Engineer: The starting design is a 90-residue minibinder: QERRERKFRAFLERLRATLRRIYRESGSGSSGYGGYPSLKTLALYADFFVDIARRLPPEEGIRELKRRFPEFSEEALRILYEQARALVEQ

Its target is small ribosomal subunit protein bS6 from unclassified Candidatus Omnitrophota: MKKYEGLFILKPNLSDEEYGKLTAAVVEVITKNGGKVDGKEEMGTKDLAYPIKKEKKGRYFLVYFTAEPQSITAIERLYKINESVLRAVIFIHEVPA

This is the structural model for those sequences.
């Protein structure tokens, strides 16, 4: 298993309840695919470089997790079909020199 | 939109590589954690580069970036500015 960092840009105009359900759903995609969440962090709402799904802003949510490298493609695919996840960027925590 | 996502990822990867090189070349023991930029750090820098690229043309933008990030070479700033500009001009 490898360590990963995920940046999730989420739909910005959600109630606190809807946002909580969305961040829980983001985490669930990871855990249901055999990953373990090591930490989470929020960065607030920021302007996007270009509109995504008609949104000009996005709510940034970070997840630190451990998963098998072969599961990452499936995890990324699941985020692409979620209309409330505007963008998901996953980097391996350690980058080879 | 898939091209835009690839461009965004490429921009972040370029920024990560640039910061990693800066950390190594500084020889700073102050980094203490191996000089590896987190994704949070990349997102903060990326947000600033994008903001500058949206608001300022190349010459002004690169000059402002150099003032804010003197540790970056002008060559690195120019490449990163152009990538951020390409994102905002879609």
């Amino acid at each position: 298993m490898k360590k990963y960092e995920g940046l999730f840009i989420l739909k910005p105009n959600l109630s606190d309840e809807e946002y909580g359900k969305l961040t829980a759903a983001v985490v669930e995609v990871i855990t249901k695919n055999g990953g373990k969440v090591d930490g989470k962090e929020e960065m607030g709402t920021k302007d996007l470089a270009y509109p995504i799904k008609k949104e000009k802003k996005g709510r940034y949510f970070l997840v630190y997790f451990t998963a098998e490298p072969q599961s990452i493609t499936a995890i990324e695919r699941l985020y692409k079909i979620n209309e409330s996840v505007l963008r998901a960027v996953i980097f391996i925590h350690e980058v080879p020199a | 939109q898939e091209r835009r996502e690839r461009k965004f990822r490429a921009f972040l990867e370029r920024l990560r590589a640039t910061l990693r090189r800066i950390y190594r070349e500084s020889g700073s023991g102050s980094s203490g954690y191996g000089g590896y930029p987190s994704l949070k750090t990349l997102a903060l820098y990326a947000d600033f580069f994008v903001d500058i690229a949206r608001r300022l043309p190349p010459e002004e933008g690169i000059r402002e970036l150099k003032r804010r990030f003197p540790e970056f070479s002008e060559e690195a700033l120019r490449i990163l500015y152009e990538q951020a500009r390409a994102l905002v001009e879609q």

How does the binder sit?

Analyst: All structures and outcomes here are computed, not measured. The binder lies across the target's strands and neighbouring loops. Its first helix runs past target Tyr50, Arg87, Val89 and Phe91. Its second sets Leu39 against target Glu5, Gly6, Leu7, Leu62 and Phe91, then crosses Met43 toward the target loop holding Leu48 and Ala49.

Engineer: The first trial is D47R. Binder Asp47, in helix 2, only grazes target Lys46 and Asp47. Is the variant a predicted improvement over the start?

Analyst: No, it's a large step backward, and no reliable bound arrangement emerges. A long, positive side chain may be unwelcome beside target Lys46. The starting design remains the current lead.

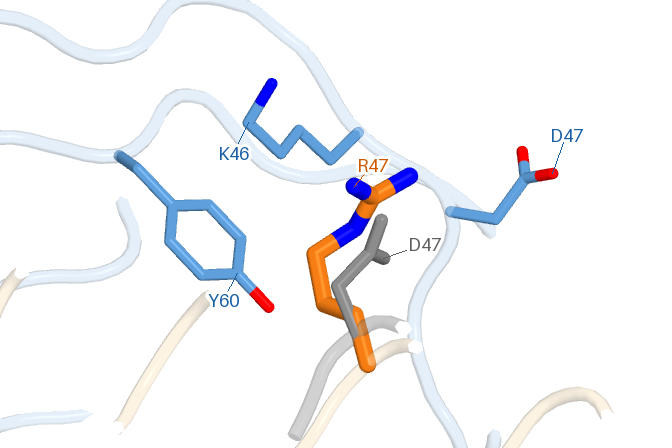
D47R is shown with the old side chain gray, the new one orange, and target Lys46, Asp47 and Tyr60 blue. Dashes in these pictures mark polar contacts in a single prediction; some don't hold up in repeat predictions, and the text doesn't count them.

Engineer: Binder Arg16, in helix 1, rests on target Phe91. Would R16I make predicted binding worse or better?

Analyst: Worse, and the binder's placement becomes uncertain. Isoleucine is hydrophobic, but it may lack the reach or charge that suits this spot.

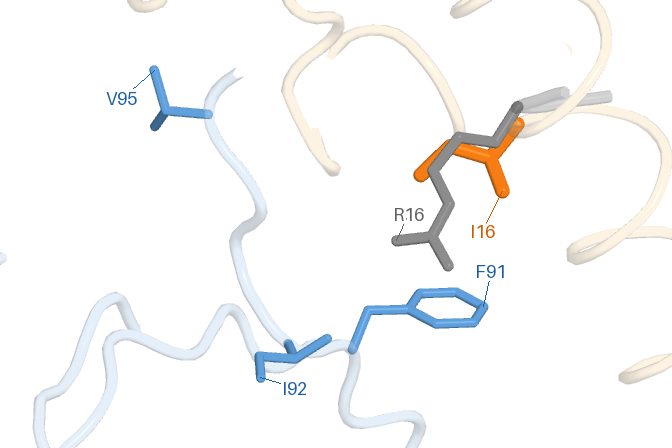
R16I is shown with target Phe91, Ile92 and Val95.

Engineer: In helix 2, binder Leu42 touches target Phe91, and binder Ala43 touches target Met43. Judge L42E/A43S: does predicted binding drop?

Analyst: Yes, it drops. Ser43 still meets Met43, but Glu42 lands near target Glu5, and binder Lys40 loses its salt bridge to target Glu41. Repulsion between the glutamates is plausible, despite a new bridge from binder Arg16 to target Glu5, though neither change is isolated.

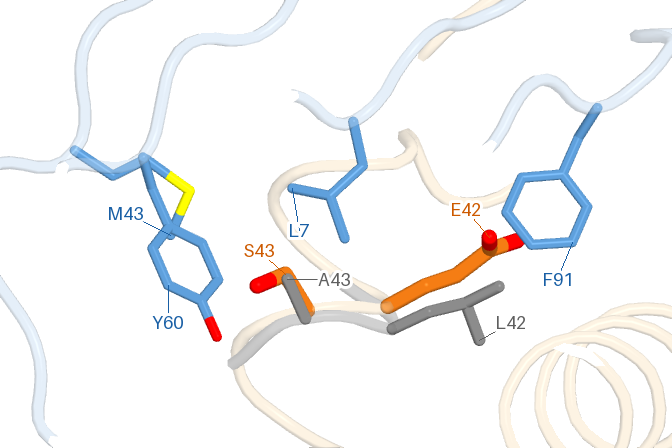
L42E/A43S is shown with target Leu7, Met43, Tyr60 and Phe91.

Engineer: Binder Glu13, in helix 1, also lies against target Phe91. Is E13Y expected to improve on the current lead?

Analyst: Yes, it's an improvement, and E13Y is carried forward. Tyr13 keeps the Phe91 contact, and an aromatic ring probably suits that nonpolar partner better than a carboxylate. The gain comes even though binder Arg9 lets go of target Ile90 and Phe91, and binder Phe8 leaves target Val89.

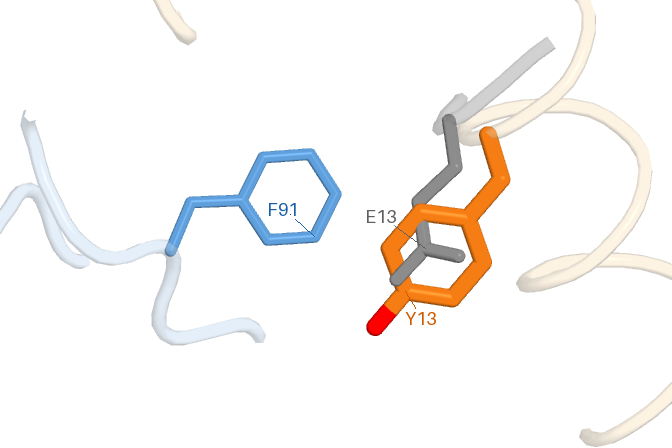
E13Y is shown beside target Phe91.

Engineer: In helix 1, binder Arg4 leans on target Tyr50, while Ala10 has no lasting contact. Would R4L/A10R make modelled binding worse or better?

Analyst: Better, so both join the current lead. Leu4 sits against Tyr50 and hydrogen-bonds to it through the backbone, while Arg10 finds no steady partner. Leucine may cover the ring more snugly, but the credit can't be divided.

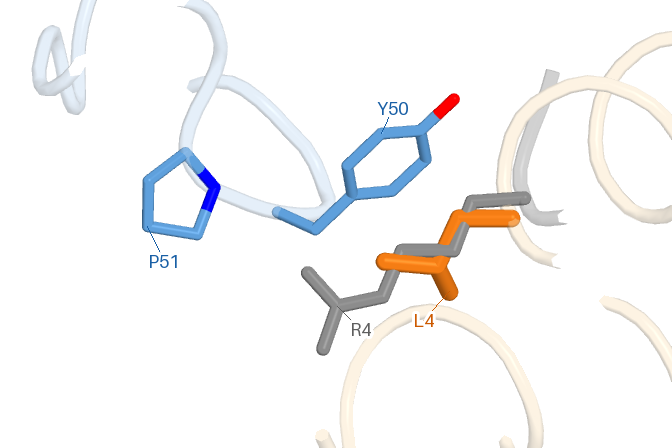
R4L is shown with target Tyr50 and Pro51.

Engineer: Next is L4F/E5R/F8L/L42H. Binder Leu4 and Glu5 hydrogen-bond to target Tyr50. Target Arg87 forms a salt bridge with that glutamate and supports binder Phe8, while binder Leu42 meets target Phe91. Does predicted binding drop?

Analyst: Yes, steeply, leaving no dependable pose. Arg5 could turn an attraction to Arg87 into repulsion, although any of the changes may contribute.

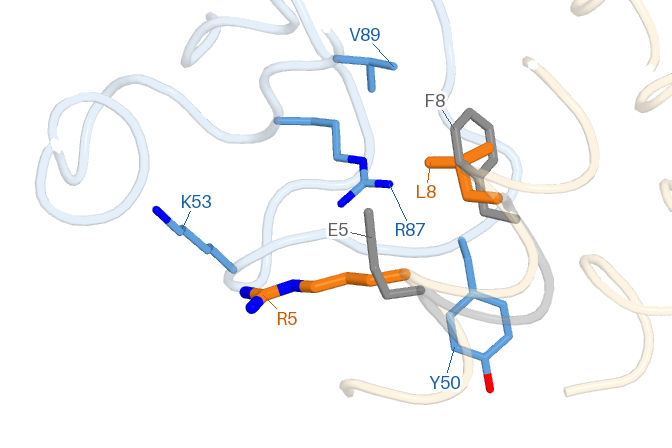
E5R/F8L is shown with target Tyr50, Lys53, Arg87 and Val89.

Engineer: Binder Leu4, Phe8, Arg16 and Leu44 contact target Tyr50, Arg87, Phe91 and Met43, respectively. Is L4R/F8L/R16Y/L44H a predicted improvement?

Analyst: No, it's a long way backward. Disturbing the packing of both helices at once may be too much, but there is no trustworthy pose to show the cause.

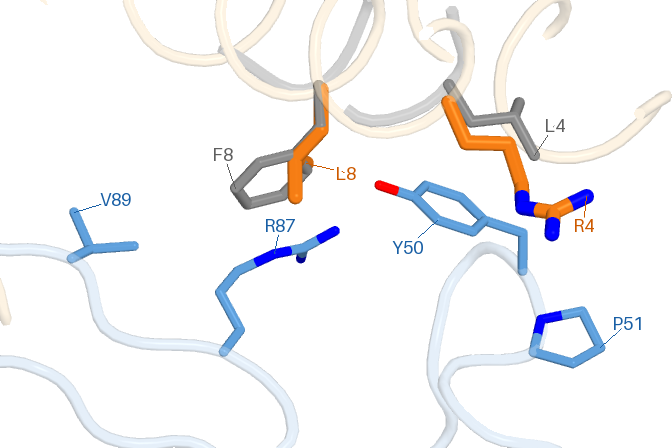
L4R/F8L is laid onto the earlier design's pose, with target Tyr50, Pro51, Arg87 and Val89.

Engineer: Binder Tyr36, in the loop before helix 2, rests against target Glu94. Would Y36L make computed binding worse or better?

Analyst: Worse. Leu36 still touches Glu94, so the contacts don't explain the loss. Tyrosine's broad, partly polar side chain may suit this charged neighbour better.

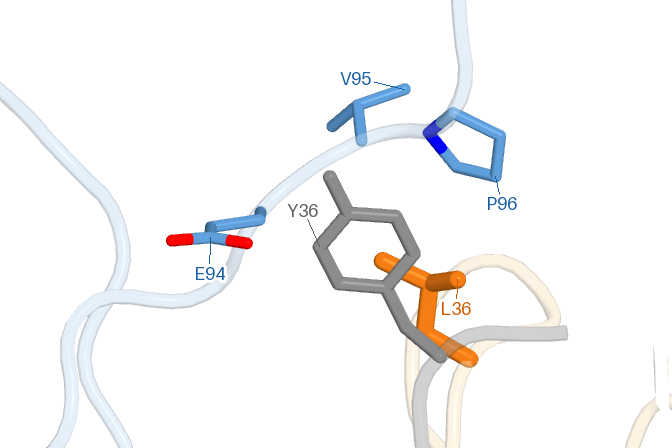
Y36L is shown with target Glu94, Val95 and Pro96.

Engineer: Judge Y13R, which replaces the binder tyrosine lying on target Phe91. Does predicted binding drop?

Analyst: Yes, it drops. Arg13 makes no persistent contact with the target. With both glutamate and arginine trailing tyrosine, this position appears to prefer a ring to either charge.

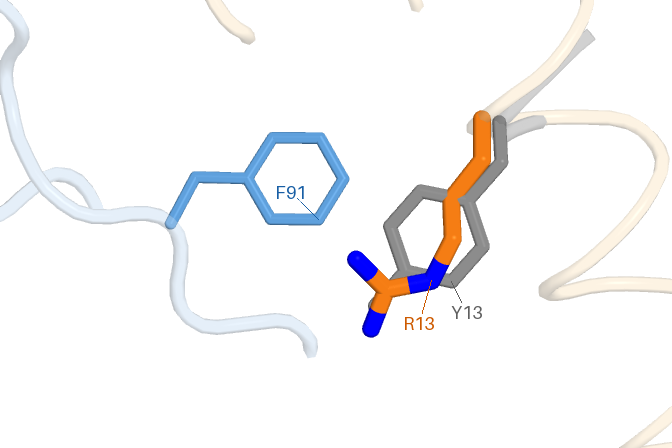
Y13R is shown beside target Phe91.

Engineer: Binder Ala43 sits on target Met43 from within helix 2. Is A43P expected to be an improvement?

Analyst: No, it's a major setback. Pro43 touches target Met43, Lys46 and Tyr60, but binder Leu39 loses its backbone hydrogen bond to target Glu5, and binder Tyr36 leaves target Glu94. Proline lacks the amide hydrogen a helix uses, so it probably distorts this stretch, outweighing new contacts along helix 1.

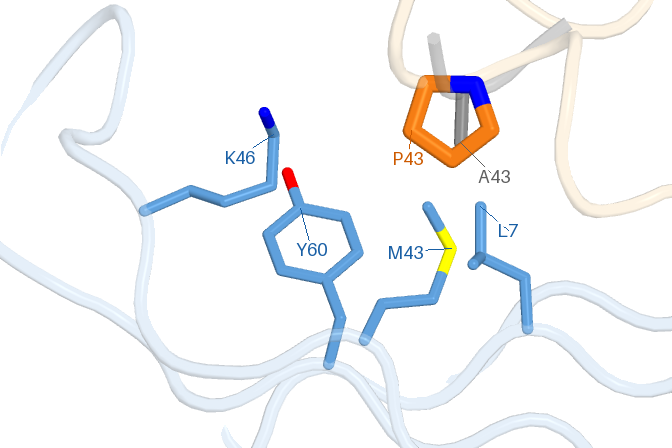
A43P is shown with target Leu7, Met43, Lys46 and Tyr60.

Engineer: Binder Leu4 and Glu5 engage target Tyr50, binder Glu5 and Phe8 engage target Arg87, and binder Arg16 meets target Phe91. Would L4I/E5D/F8L/R16Y make predicted binding worse or better?

Analyst: Far worse, with no clear placement for the binder. Even conservative swaps alter reach and shape, which together might spoil the fit of helix 1. No single change can be blamed.

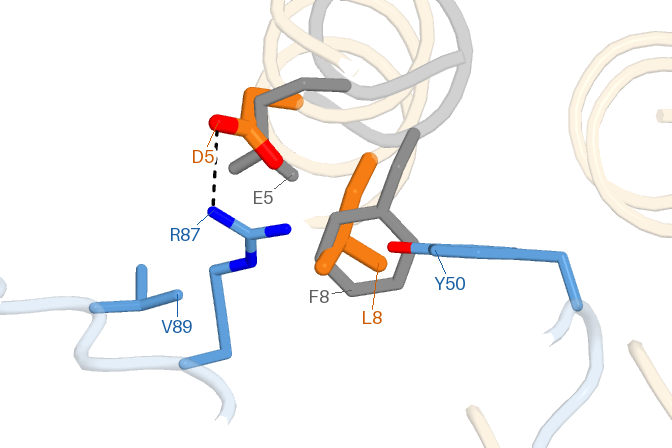
E5D/F8L is shown with target Tyr50, Arg87 and Val89.

Engineer: Binder Leu4, Phe8 and Tyr13 lie on target Tyr50, Arg87 and Phe91, respectively, and binder Arg54 hydrogen-bonds to the backbone of target Leu48. Judge L4R/F8W/Y13E/R54K: does modelled binding drop?

Analyst: Yes, it drops. Those contacts all survive, while Trp8 adds target Val89 and Lys54 adds target Ala49. Undoing the helpful E13Y is a reasonable suspect, though it isn't isolated here.

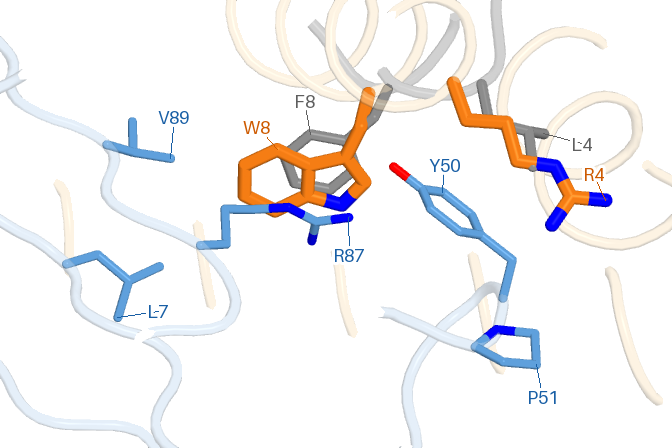
L4R/F8W is shown with target Leu7, Tyr50, Pro51, Arg87 and Val89.

Engineer: Now take E5D/R9L/D47Q/F48V. Binder Glu5 bonds to target Tyr50 and Arg87, binder Asp47 skims target Lys46 and Asp47, and binder Arg9 and Phe48 have no stable target contact. Is it a predicted improvement?

Analyst: Yes, an improvement, and it becomes the current lead. Asp5 keeps the Tyr50 hydrogen bond but gives up the salt bridge. Leu9 brushes target Val89 and Phe91, and Val48 has no steady partner. Gln47 settles against Lys46 and hydrogen-bonds to the backbone of target Asp47. A neutral amide may suit that mixed-charge patch, but the gain belongs to the whole set.

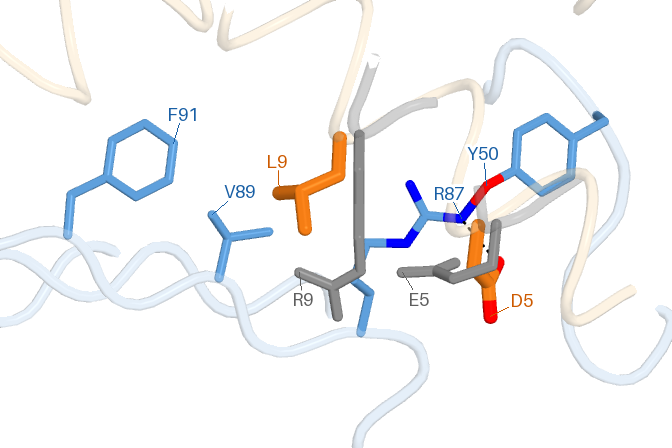
E5D/R9L is shown with target Tyr50, Arg87, Val89 and Phe91.

Engineer: Binder Phe8 now contacts target Tyr50 and Arg87. Binder Leu39 nestles against target Glu5, Gly6, Leu7 and Phe91, its backbone bonded to that glutamate. Would F8Y/L39R make predicted binding worse or better?

Analyst: Much worse, and the binder has no convincing pose. Forcing a long, charged side chain into leucine's largely nonpolar seat is a likely cost, though Tyr8 may also matter.

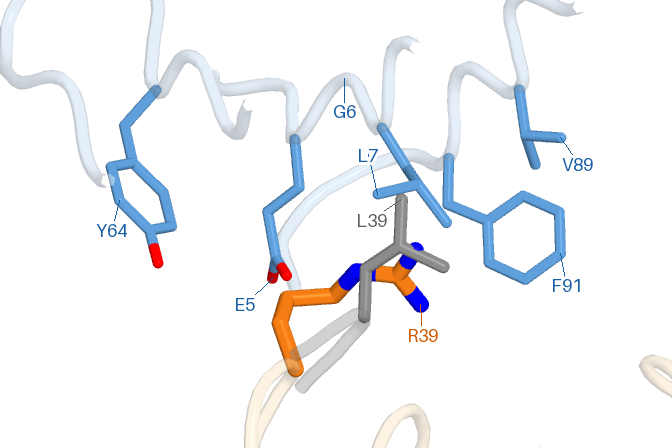
L39R is laid onto the earlier design's pose, with target Glu5, Gly6, Leu7 and Phe91.

Engineer: Binder Leu4, Phe8 and, from helix 4, Leu87 gather around target Tyr50, while binder Tyr36 meets target Glu94. Judge L4M/F8V/Y36K/L87M: does computed binding drop?

Analyst: Yes, sharply. Met4 stays on Tyr50 without the backbone hydrogen bond, and Val8 and Met87 hardly reach it. Lys36 bonds to the backbone of target Ile92 and His93. Looser packing around Tyr50 may outweigh those new bonds.

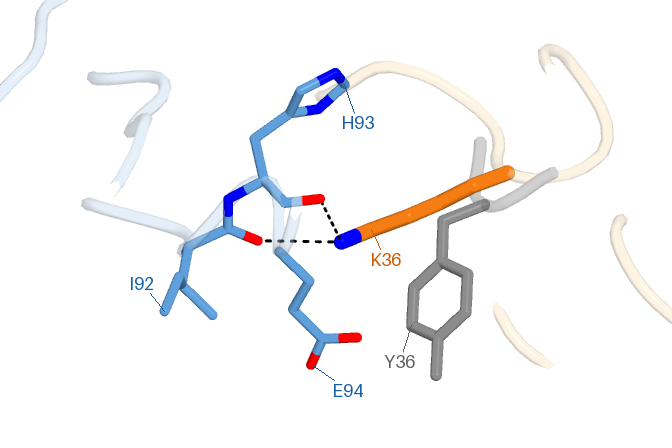
Y36K is shown with target Ile92, His93 and Glu94.

Engineer: F8V/R54Y replaces the binder's ring on target Tyr50 and Arg87, and its arginine bonded to the backbone of target Leu48. Is that expected to improve binding?

Analyst: No, it's a big step backward. The binder shifts, with Val8 on target Val89 and Tyr54 on target Ala49 and Tyr50. Binder Leu4 and Asp5 lose hold of Tyr50, suggesting that one or both replaced residues help keep the binder aligned.

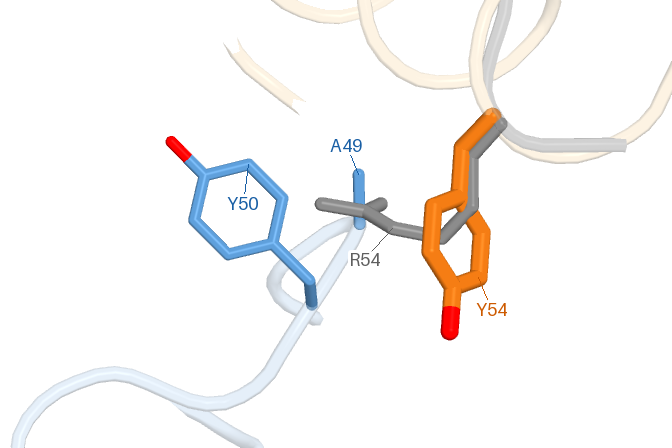
R54Y is shown near target Ala49 and Tyr50, with the old binder laid onto the new pose.

Engineer: Binder Leu9 lightly touches target Val89 and Phe91, and binder Tyr36 lies on target Glu94. Would L9R/Y36P make predicted binding worse or better?

Analyst: Worse. Arg9 only skims target Ala88 and Val89, and Pro36 trades Glu94 for a faint touch on target Val95. That fits the preference for tyrosine suggested by Y36L, though either change could be responsible.

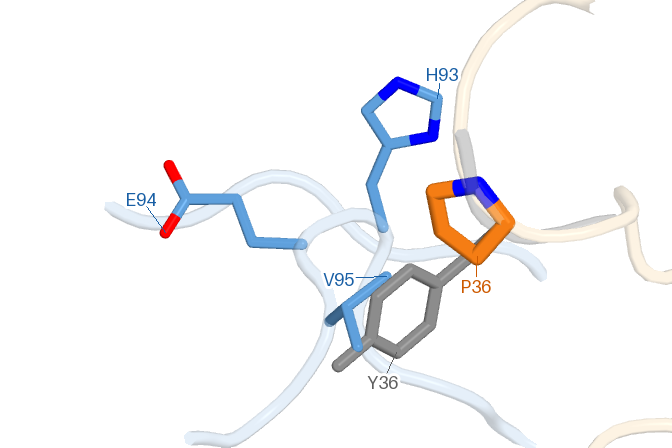
Y36P is shown with target His93, Glu94 and Val95.

Engineer: Judge L39F, at the binder leucine seated on target Glu5, Gly6, Leu7 and Phe91. Does modelled binding drop?

Analyst: Yes, by a wide margin. Phe39 keeps those contacts and the backbone hydrogen bond, and even adds target Val89, so the contacts alone don't account for it. The ring may be too bulky or rigid to sit comfortably against the strands.

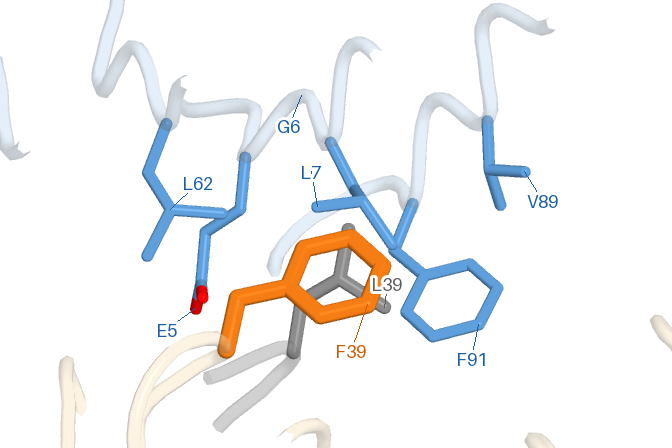
L39F is shown with target Glu5, Gly6, Leu7, Leu62, Val89 and Phe91.

Engineer: Consider F8L/L39N/K40F/Q90S. Binder Phe8 meets target Tyr50 and Arg87, and Leu39 fills that same seat. Binder Lys40 forms a salt bridge with target Glu41 and lies along Met43 and Leu62, while the binder's terminal Gln90 grazes Tyr50. Is this a predicted improvement?

Analyst: No, it falls far behind, with no well-defined pose. Making position 39 polar and removing the charge at 40 could both hurt, but their effects can't be separated from the rest.

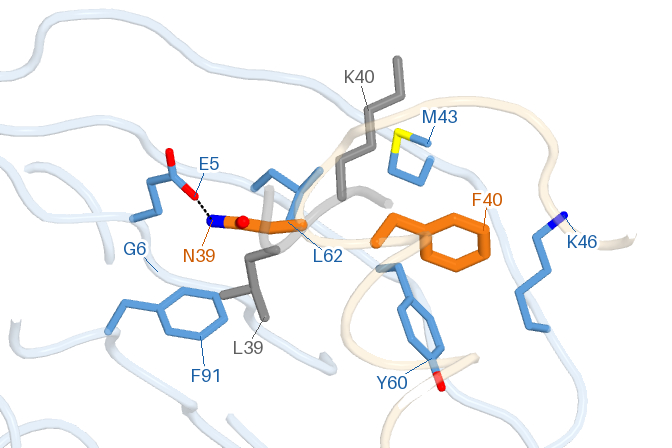
L39N/K40F is shown with target Glu5, Gly6, Met43, Leu62 and Phe91.

Engineer: Which design comes out best overall?

Analyst: The one carrying R4L/E5D/R9L/A10R/E13Y/D47Q/F48V, which has a confidently modelled interface and is predicted to bind far better than the start: QERLDRKFLRFLYRLRATLRRIYRESGSGSSGYGGYPSLKTLALYAQVFVDIARRLPPEEGIRELKRRFPEFSEEALRILYEQARALVEQ

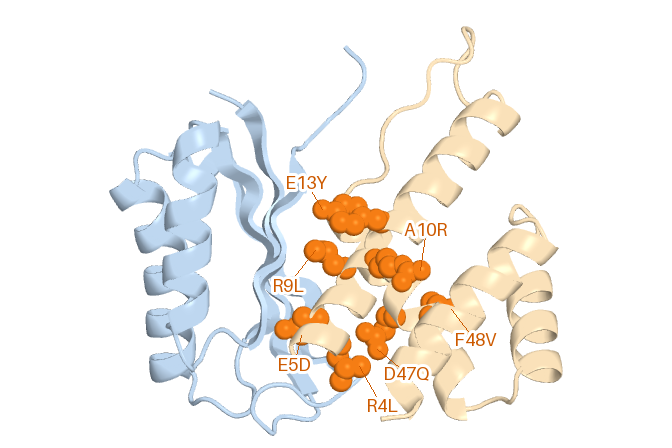
The final complex is shown with the target pale blue, the binder pale orange, and side chains that differ from the start as orange spheres.

Engineer: What does this target want from a binder?

Analyst: The predictions favor nonpolar and aromatic cover for target Phe91, supplied by binder Leu12, Tyr13, Leu39 and Leu42. Single changes support tyrosine at 13 and 36, leucine over phenylalanine at 39, and arginine over isoleucine at 16.

Around target Tyr50, they favor binder Leu4, Phe8 and Leu87 with a hydrogen bond from Asp5, though that evidence comes from grouped changes. Every variant replacing Phe8 fares worse, but none replaces it alone.

Along helix 2, the favored design pairs Lys40 with target Glu41 and sets Ala43 and Leu44 on target Met43. Binder Gln47 and Arg54 offer hydrogen bonds to the target's backbone, while binder Val50 and Val88 cover target Ala49.

The predictions argue against proline at binder position 43, arginine at 47 and extra bulk at 39. Less directly, they also discourage a polar or charged residue at 39 and an acid at 42, beside target Glu5.